User: The target is ArsC2, an arsenate-mycothiol transferase, a bacterial enzyme that helps detoxify arsenate.
Its sequence is: MKRKVAFVCVHNSCRSQMAEGWAKKLGSDVLEAYSAGTEKYPEVKPLAVQVMEEAGVDMSDHHPKLLSDIPAEVDILITMGCNVECPYVPCQHIEDWGLTDPSGGPIEDYRKTRDIIKEKVEDLIQRVKNNQI
The binder is an antibody Fv, a heavy-chain and a light-chain variable domain, each numbered sequentially from its own first residue.
The starting design is: VH: EVKLEESGGGLVQAGGSMKLSCVASGFTDDQYFTNWVRQSPEKGLEWVAEIKVLYPTVATHYAESVKGRFSISRDDSRSTVYLQMNNLRAEDTGIYYCTRINPTWYFAMDYWGQGTSVTVSS VL: DIVLTQSPASLAVSPGQRATISCRPSESLSLYAYLYLNWFQQKPGQPPKLLIYAASKLASGVPARFTGSGSGTDFSLNIHPMEEDDIAMYFCQQTYKKPKTFGGGTKLEIK

Modelled complex:
């Protein structure tokens, strides 16, 4: 049975959206991926969309969501680096990936963040498949 | 049987040090969050410190009144959490409980130890 | 810090009747549908025991005569019917922001 995973940051406009995109592309056999923010924000960052599309991940149906828009309980909660500022939702397993927010910086910062998130999502998928979490 | 057991309390002079232990047994999952809470007649129940295991890191947090004097740590091999208390003051007197945080119960403190008594004399 | 004001400080209730304890946080404890308010019972010489989490959800093994309600900055614990075994101190607690804080307590006695 697929594990529900929620990727959370403040605005759900960059890091958590990239993570959702990678999880859906790479791990749909074992993960049911969601993302959300703790504060309202109008759109996914255009540079985040651009760099994910460069890597072959279609983000066209992605939009910022609030915690109220995703399942009330998940199996895995991943915070992108806001663990002190992000209240946790009920879950079985929690991680904080401690990622730098590339927003406001050059596109290369977005590409670096994209690639780091890919590696972390790949690691997460393997740990799930190996019953390590 | 699920159990938390504190130890290490006693009488200590102001300015002294003391190390408390919290041993967990009977839990079938990892302890992600352990908290210390103390209780005194003057201040009631007072949160002291938290250790959170948030792969790949471990985070600690402290009440302002103990920051810089107390240190919380974990011994993964023994399912033991410690509270190192330095430069103790009379206001640190109380019963110290360790508690487990339940992530599926909205992070409520669902298990408490019996407590260990700490008395700081002047 | 979030201050939790409990009322009354002391309450005497006849067996079989209803006891109501109030907890008023200094700021909202609601994040969307999530409520970060818990209730504890403490008997002499014992640690606190969790009764209610998420404002209204019953902890394992707690009798249904305990009910929690409220949202935002106004929460209550109800005990009905009151039984002699319910003589204790009762505390509310918030886990929304650090430092985590507790109410001052309510002593519940038999009238």
């Amino acid at each position: 049975m697929k594990r529900k995973v929620a990727f959370v940051c403040v605005h759900n406009s960059c890091r958590s959206q990239m993570a959702e995109g990678w999880a859906k592309k790479l791990g749909s056999d074992v993960l049911e991926a969601y993302s959300a923010g703790t504060e309202k924000y109008p759109e996914v960052k255009p540079l985040a969309v651009q760099v994910m599309e460069e890597a072959g991940v279609d983000m066209s149906d992605h939009h910022p969501k609030l915690l109220s828009d995703i399942p009330a309980e998940v199996d895995i909660l991943i915070t992108m680096g806001c663990n002190v500022e992000c209240p946790y939702v009920p879950c079985q397993h929690i991680e904080d990936w401690g990622l730098t927010d590339p927003s406001g910086g050059p596109i290369e910062d977005y590409r670096k963040t994209r690639d780091i998130i890919k590696e972390k999502v790949e690691d997460l998928i393997q740990r799930v498949k190996n019953n390590q979490i | 049987e699920v159990k938390l057991e504190e130890s290490g309390g006693g009488l200590v002079q102001a300015g002294g040090s003391m190390k408390l232990s919290c041993v967990a047994s009977g839990f079938t999952d990892d302890q992600y969050f352990t908290n210390w809470v103390r209780q005194s007649p003057e201040k009631g129940l007072e949160w002291v410190a938290e250790i959170k295991v948030l792969y790949p890191t471990v985070a600690t947090h402290y009440a302002e009144s103990v920051k810089g004097r107390f240190s919380i740590s974990r011994d993964d091999s023994r399912s033991t959490v410690y509270l190192q208390m330095n430069n103790l003051r009379a206001e640190d007197t109380g019963i110290y409980y360790c508690t487990r945080i339940n992530p599926t119960w909205y992070f409520a403190m669902d298990y408490w130890g019996q407590g260990t008594s700490v008395t700081v004399s002047s | 810090d979030i201050v939790l004001t409990q009322s009354p400080a002391s309450l005497a209730v006849s067996p079989g009747q209803r006891a109501t304890i109030s907890c008023r946080p200094s700021e909202s404890l609601s994040l969307y549908a999530y409520l970060y308010l818990n209730w504890f019972q403490q008997k002499p010489g014992q640690p606190p025991k969790l009764l209610i989490y998420a404002a209204s959800k019953l902890a394992s093994g707690v009798p249904a005569r305990f009910t929690g309600s409220g949202s935002g900055t106004d929460f209550s614990l109800n005990i009905h019917p009151m039984e002699e075994d319910d003589i204790a101190m009762y505390f509310c607690q918030q886990t929304y922001k650090k430092p985590k804080t507790f109410g001052g307590g309510t002593k519940l006695e038999i009238k």
What does the binding site look like?

Model: It centres on the target loop C86 to Q92 and the strand that follows, H93 to D96. Around these lie T38, the stretch from L66 to E73, and the helix residues D123 and R127. The surface mixes greasy patches, prolines, exposed backbone and acidic side chains. In the starting design, the heavy chain covers the strand and part of the loop, while light-chain CDR-L1 reaches the loop and the L66 to A72 stretch. No binding was measured for any of this: the structures and the outcomes are all computed.

User: Take a first variant with three swaps: heavy-chain Y to F at position 55 in CDR-H2, and, in light-chain CDR-L1, L to G at position 31 and Y to L at position 36. How does it fare?

Model: Computed binding goes down, so the starting design remains the incumbent. Heavy-chain Y55 packs against target E95 and R127, and its backbone pairs with that of D96. Light-chain L31 rests on P87, and the side chain of Y36 hydrogen-bonds to the backbone of Y88. The variant's placement is too uncertain to read new contacts. Losing the L31 side chain and the Y36 hydroxyl probably weakens the hold on the loop, but the three effects can't be separated.

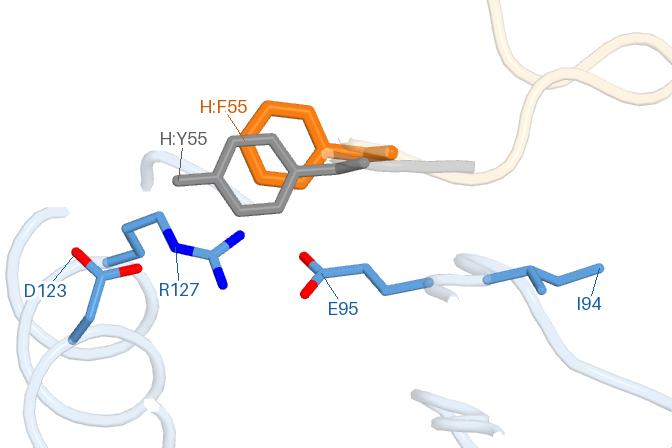
Heavy-chain Y to F at position 55, with the old side chain in gray, the new one in orange and target residues I94, E95, D123 and R127 in blue. Here and below, any dashes link polar atoms that lie close in one sampled model; the text counts only contacts that most of the models share.

User: Now a single swap in light-chain CDR-L1: Y to F at position 32.

Model: Predicted affinity is higher, and this variant becomes the incumbent. Y32 hydrogen-bonds to the backbone of target T38 and packs on L66, L67 and S68. F32 gives up that bond but keeps the packing and adds contact with T38. A likely reason is that the pocket is mostly greasy, so burying a hydroxyl there costs more than its bond returns. Light-chain Y36 and Y96 also gain packing on P87.

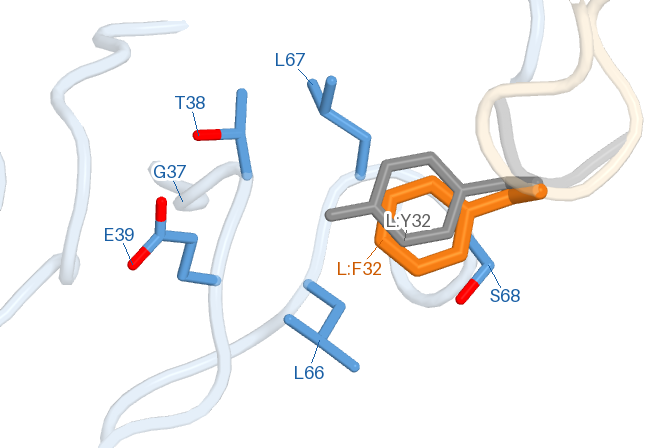
Light-chain Y to F at position 32, beside target residues G37, T38, E39, L66, L67 and S68.

User: On the heavy chain, what about Q to L at position 31, in CDR-H1?

Model: It makes no real difference to computed binding, and the incumbent stays. Q31 only grazes target H93 and I94, and L31 makes no lasting contact at all. With so little interaction at stake, a flat result is unsurprising.

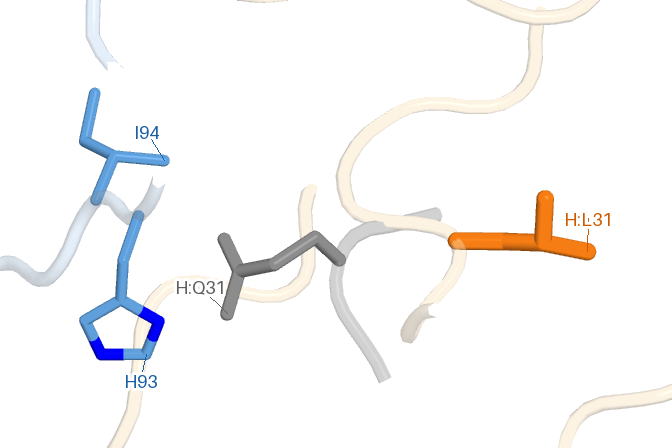
Heavy-chain Q to L at position 31, near target residues H93 and I94.

User: Back to light-chain position 32, this time F to V.

Model: This swap is expected to hurt badly, so F32 stays in the incumbent. The phenylalanine touches T38, L66, L67 and S68; the valine reaches only S68. The simplest inference is size: valine is greasy too, but too small to fill the space. Contacts elsewhere go as well, including the hydrogen bond from light-chain Y34 to the backbone of A72.

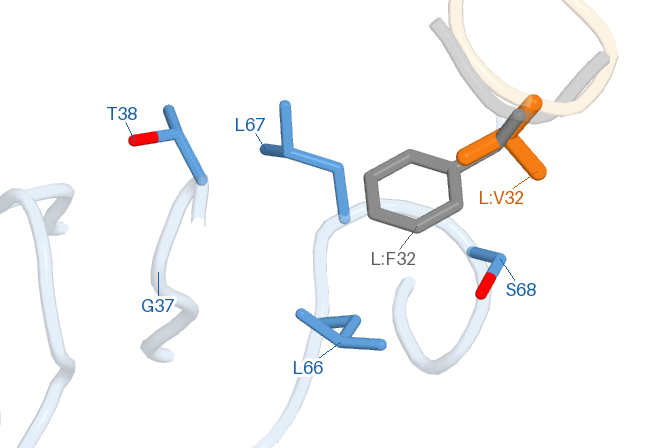
Light-chain F to V at position 32, with target residues G37, T38, L66, L67 and S68.

User: Next, three swaps together: heavy-chain L to G at position 54 in CDR-H2, heavy-chain Y to R at position 106 in CDR-H3, and light-chain Y to K at position 36.

Model: Predicted affinity is far lower, and the incumbent is unchanged. In it, L54 packs on target I94, E95 and D96, Y106 packs on P90, and light-chain Y36 packs on P87 while bonding to the backbone of Y88. The variant yields no dependable placement, so its own contacts can't be described. Removing one greasy side chain and putting charges in place of two aromatic rings plausibly strips away packing, though the blame can't be divided.

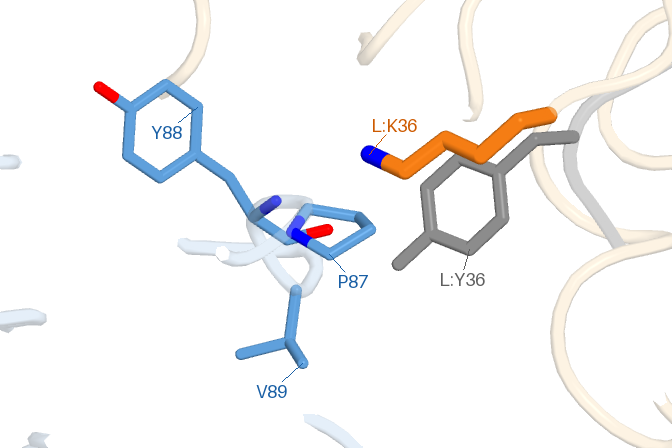
Light-chain Y to K at position 36, laid onto the earlier design's pose, with target residues P87, Y88 and V89.

User: Suppose only heavy-chain position 106 changes, from Y to E.

Model: That alone sends computed binding down sharply; the incumbent keeps Y106. Both residues touch target P90, but the whole binder shifts with E106. Heavy-chain K52 loses its hydrogen bond to Y88, P56 loses its packing on W97, and P103 loses its backbone pairing with C91. A charged side chain is probably a poor substitute for an aromatic ring against a proline.

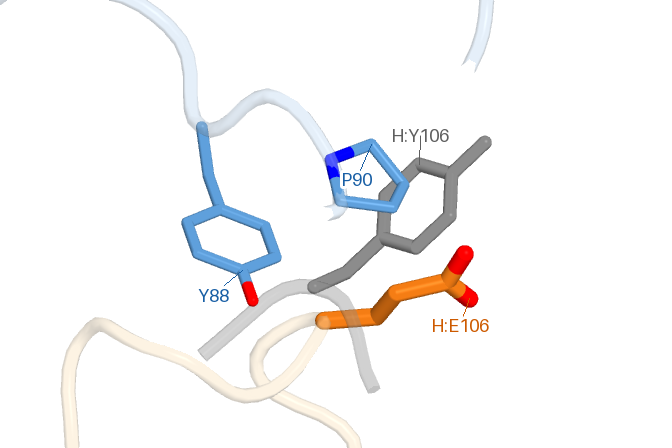
Heavy-chain Y to E at position 106, with target residues Y88 and P90.

User: And Y to E at heavy-chain position 106 combined with heavy-chain Q to S at position 31 and light-chain Y to F at position 36?

Model: This variant also falls far short of the incumbent, which stays. Q31 has only slight contact with H93 and I94 to lose, whereas light-chain Y36 packs on P87 and bonds to the Y88 backbone. The new placement is unreliable. Since E106 is predicted to do large damage by itself, it may account for most of the drop, leaving the other two swaps unjudged.

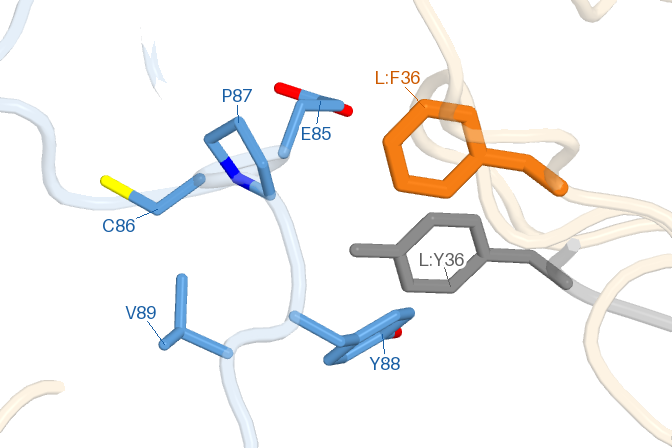
Light-chain Y to F at position 36, with target residues E85, C86, P87, Y88 and V89.

User: Another triple: heavy-chain L to I at position 54, heavy-chain T to S at position 104 in CDR-H3, and light-chain F to Y at position 32.

Model: Expect a large loss in binding; the incumbent holds. I54 keeps the contacts of L54 with I94, E95 and D96. S104 keeps the backbone pairing with C91 and adds a side-chain bond to that backbone, but no longer packs on Q92. Light-chain Y32 touches only L67 and S68, where F32 also reached T38 and L66. Returning a hydroxyl to that greasy pocket probably contributes, although the contacts don't fully explain so large a fall.

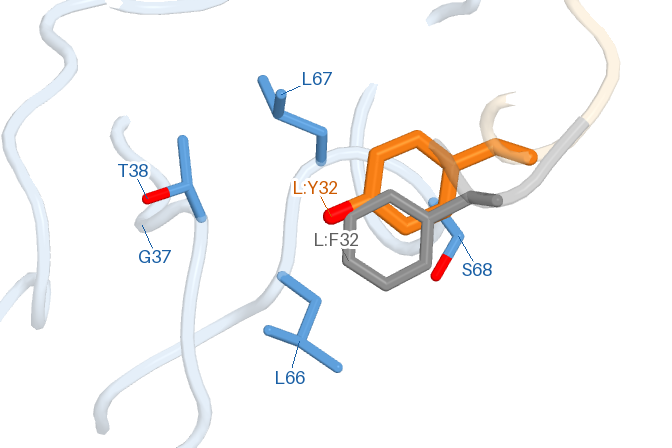
Light-chain F to Y at position 32, with target residues G37, T38, L66, L67 and S68.

User: What if T to S at heavy-chain position 104 comes instead with heavy-chain K to Q at position 52 in CDR-H2 and light-chain T to S at position 95 in CDR-L3?

Model: Predicted affinity is higher, and all three swaps enter the incumbent. K52 gives up its hydrogen bond to target Y88, and Q52 merely brushes that residue. S104 keeps the backbone pairing with C91, while its side chain bonds to the C91 backbone and to Q92. Light-chain position 95 has no lasting target contact before or after. The new S104 bonds may help, but no variant isolates them.

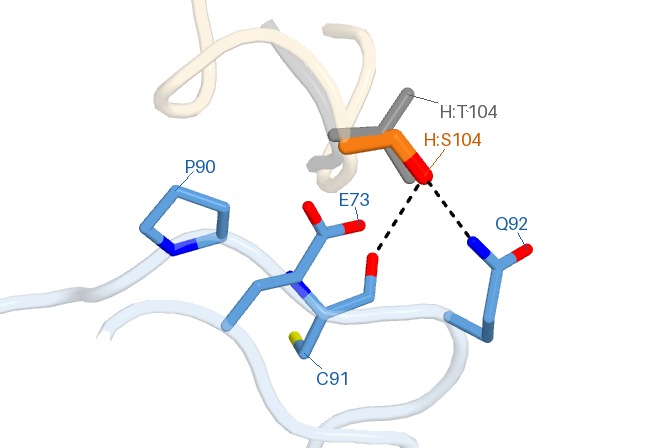
Heavy-chain T to S at position 104, with target residues E73, P90, C91 and Q92.

User: In light-chain CDR-L2, how about K to R at position 57?

Model: Computed binding stays level, so the incumbent keeps K57. The lysine has no lasting target contact, whereas R57 forms a salt bridge with E73. Perhaps that attraction is largely offset by the cost of drawing both charges out of water.

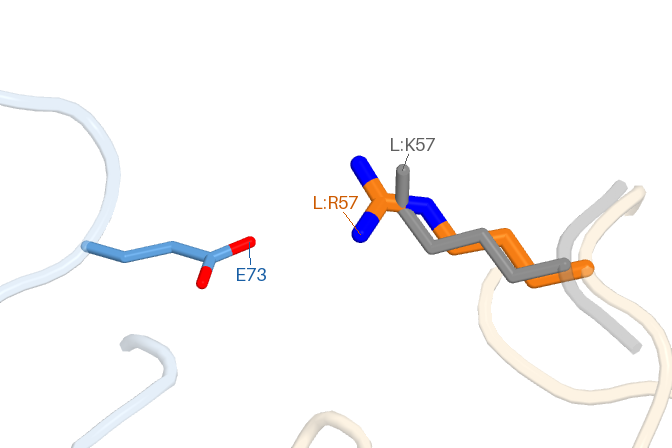
Light-chain K to R at position 57, with target residue E73.

User: And heavy-chain N to V at position 102, in CDR-H3?

Model: No meaningful change is predicted, and the incumbent stands. Neither N102 nor V102 touches the target. Nearby contacts trade places: heavy-chain Y32 loses its bond to H93 and its packing on I94, while Q31 bonds to the I94 backbone and F33 packs on I94. These gains and losses may roughly cancel.

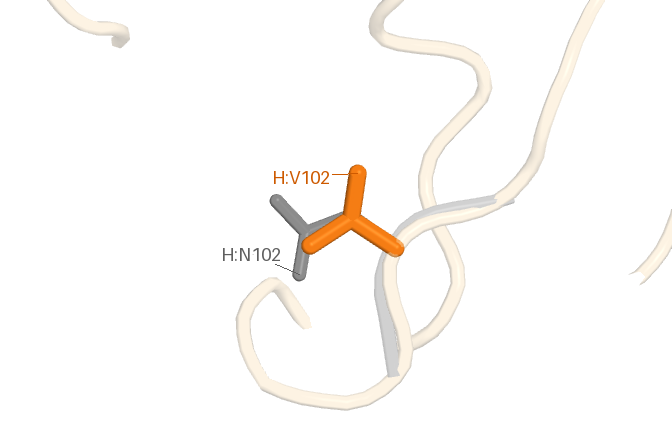
Heavy-chain N to V at position 102, where no target residue is close enough to be drawn.

User: Try heavy-chain T to Q at position 57 in CDR-H2, heavy-chain Y to V at position 106, and light-chain Y to W at position 34 in CDR-L1.

Model: The variant comes out about even, so nothing is carried forward. Q57 packs on target D96 and G98, where T57 hardly met D96. V106 still packs on P90. Light-chain W34 retains the bond to the A72 backbone and the packing on V89 and P90, exchanging L67 for A72. Light-chain F32, however, loses T38 and L66. Keeping position 106 uncharged may explain why this variant avoids the large loss seen with E106.

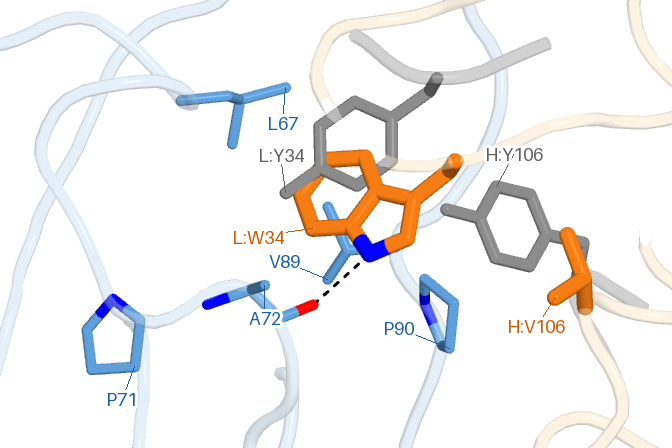
Light-chain Y to W at position 34 and heavy-chain Y to V at position 106, with target residues L67, P71, A72, V89 and P90.

User: Then heavy-chain F to Q at position 33 in CDR-H1, heavy-chain L to I at position 54, and light-chain Y to R at position 34.

Model: Again there is no clear difference, and the incumbent remains. F33 packs on target Y88; Q33 scarcely meets I94. I54 keeps its predecessor's contacts and adds Y88. Light-chain R34 bonds to the backbones of L67, P71 and A72 but no longer packs on P90. The binder also shifts. New polar bonds may be making up for lost aromatic packing, but the mixture hides each swap's share.

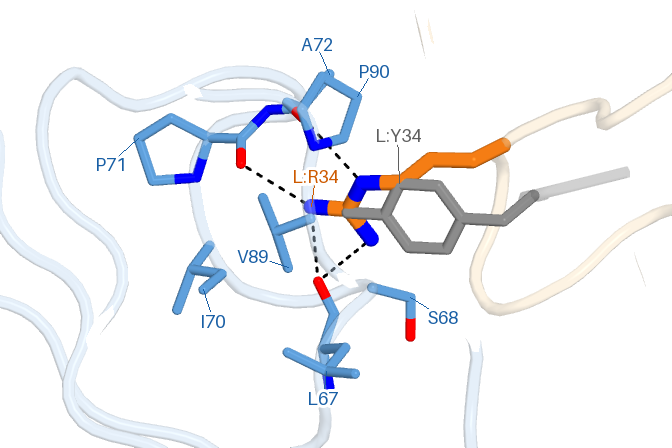
Light-chain Y to R at position 34, with target residues L67, S68, I70, P71, A72, V89 and P90.

User: Consider F to W at heavy-chain position 33, I to V at heavy-chain position 101 in CDR-H3, and K to R at light-chain position 57.

Model: Together they are expected to help, and the variant becomes the incumbent. W33 packs on both Y88 and I94, where F33 met only Y88. Position 101 touches nothing on the target before or after. R57 again pairs with E73, a swap predicted to be neutral alone. The larger aromatic surface of W33 is therefore a plausible source of the gain, though it is never tested by itself. Heavy-chain Q31 now bonds to H93, while Y32 loses its contacts there and on I94.

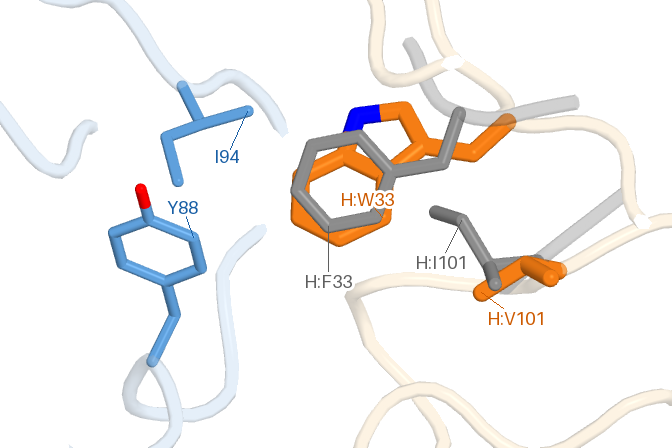
Heavy-chain F to W at position 33 and I to V at position 101, with target residues Y88 and I94.

User: Which design is the overall best?

Model: That last incumbent is, with computed binding far above the starting design and a confidently predicted interface.
Its sequence is: VH: EVKLEESGGGLVQAGGSMKLSCVASGFTDDQYWTNWVRQSPEKGLEWVAEIQVLYPTVATHYAESVKGRFSISRDDSRSTVYLQMNNLRAEDTGIYYCTRVNPSWYFAMDYWGQGTSVTVSS VL: DIVLTQSPASLAVSPGQRATISCRPSESLSLFAYLYLNWFQQKPGQPPKLLIYAASRLASGVPARFTGSGSGTDFSLNIHPMEEDDIAMYFCQQSYKKPKTFGGGTKLEIK

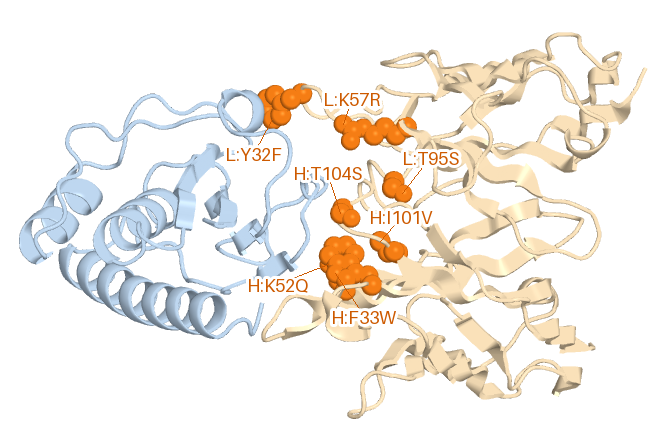
The whole final complex, with the target in pale blue, the binder in pale orange and the side chains that differ from the start as orange spheres.

User: So what does this target want from a binder?

Model: The clearest preference is at light-chain position 32: a phenylalanine to fill the pocket formed by T38, L66, L67 and S68. Valine is predicted to be too small, and tyrosine is less favorable. Heavy-chain position 106, against P90, favors an uncharged side chain. Tyrosine serves well and valine appears tolerable in combination, but glutamate is expected to hurt greatly, and arginine appears only in a variant that fares badly.

Along the strand, the predictions favor a greasy residue at heavy-chain 54, with a broad aromatic at 33 as a promising but unisolated choice. Serine at heavy-chain 104 can bond to the C91 backbone, yet it appears in both a better and a much worse variant. Light-chain Y36 is worth keeping for its contacts with P87 and Y88, since every variant that changes it does worse, always alongside other swaps. Light-chain 34 looks more forgiving when it can still bond to the A72 backbone.

Arginine at light-chain 57 can reach E73, but a salt bridge there shouldn't be counted on for affinity. Above all, the predictions advise against undersized side chains in the light-chain 32 pocket and a negative charge against P90.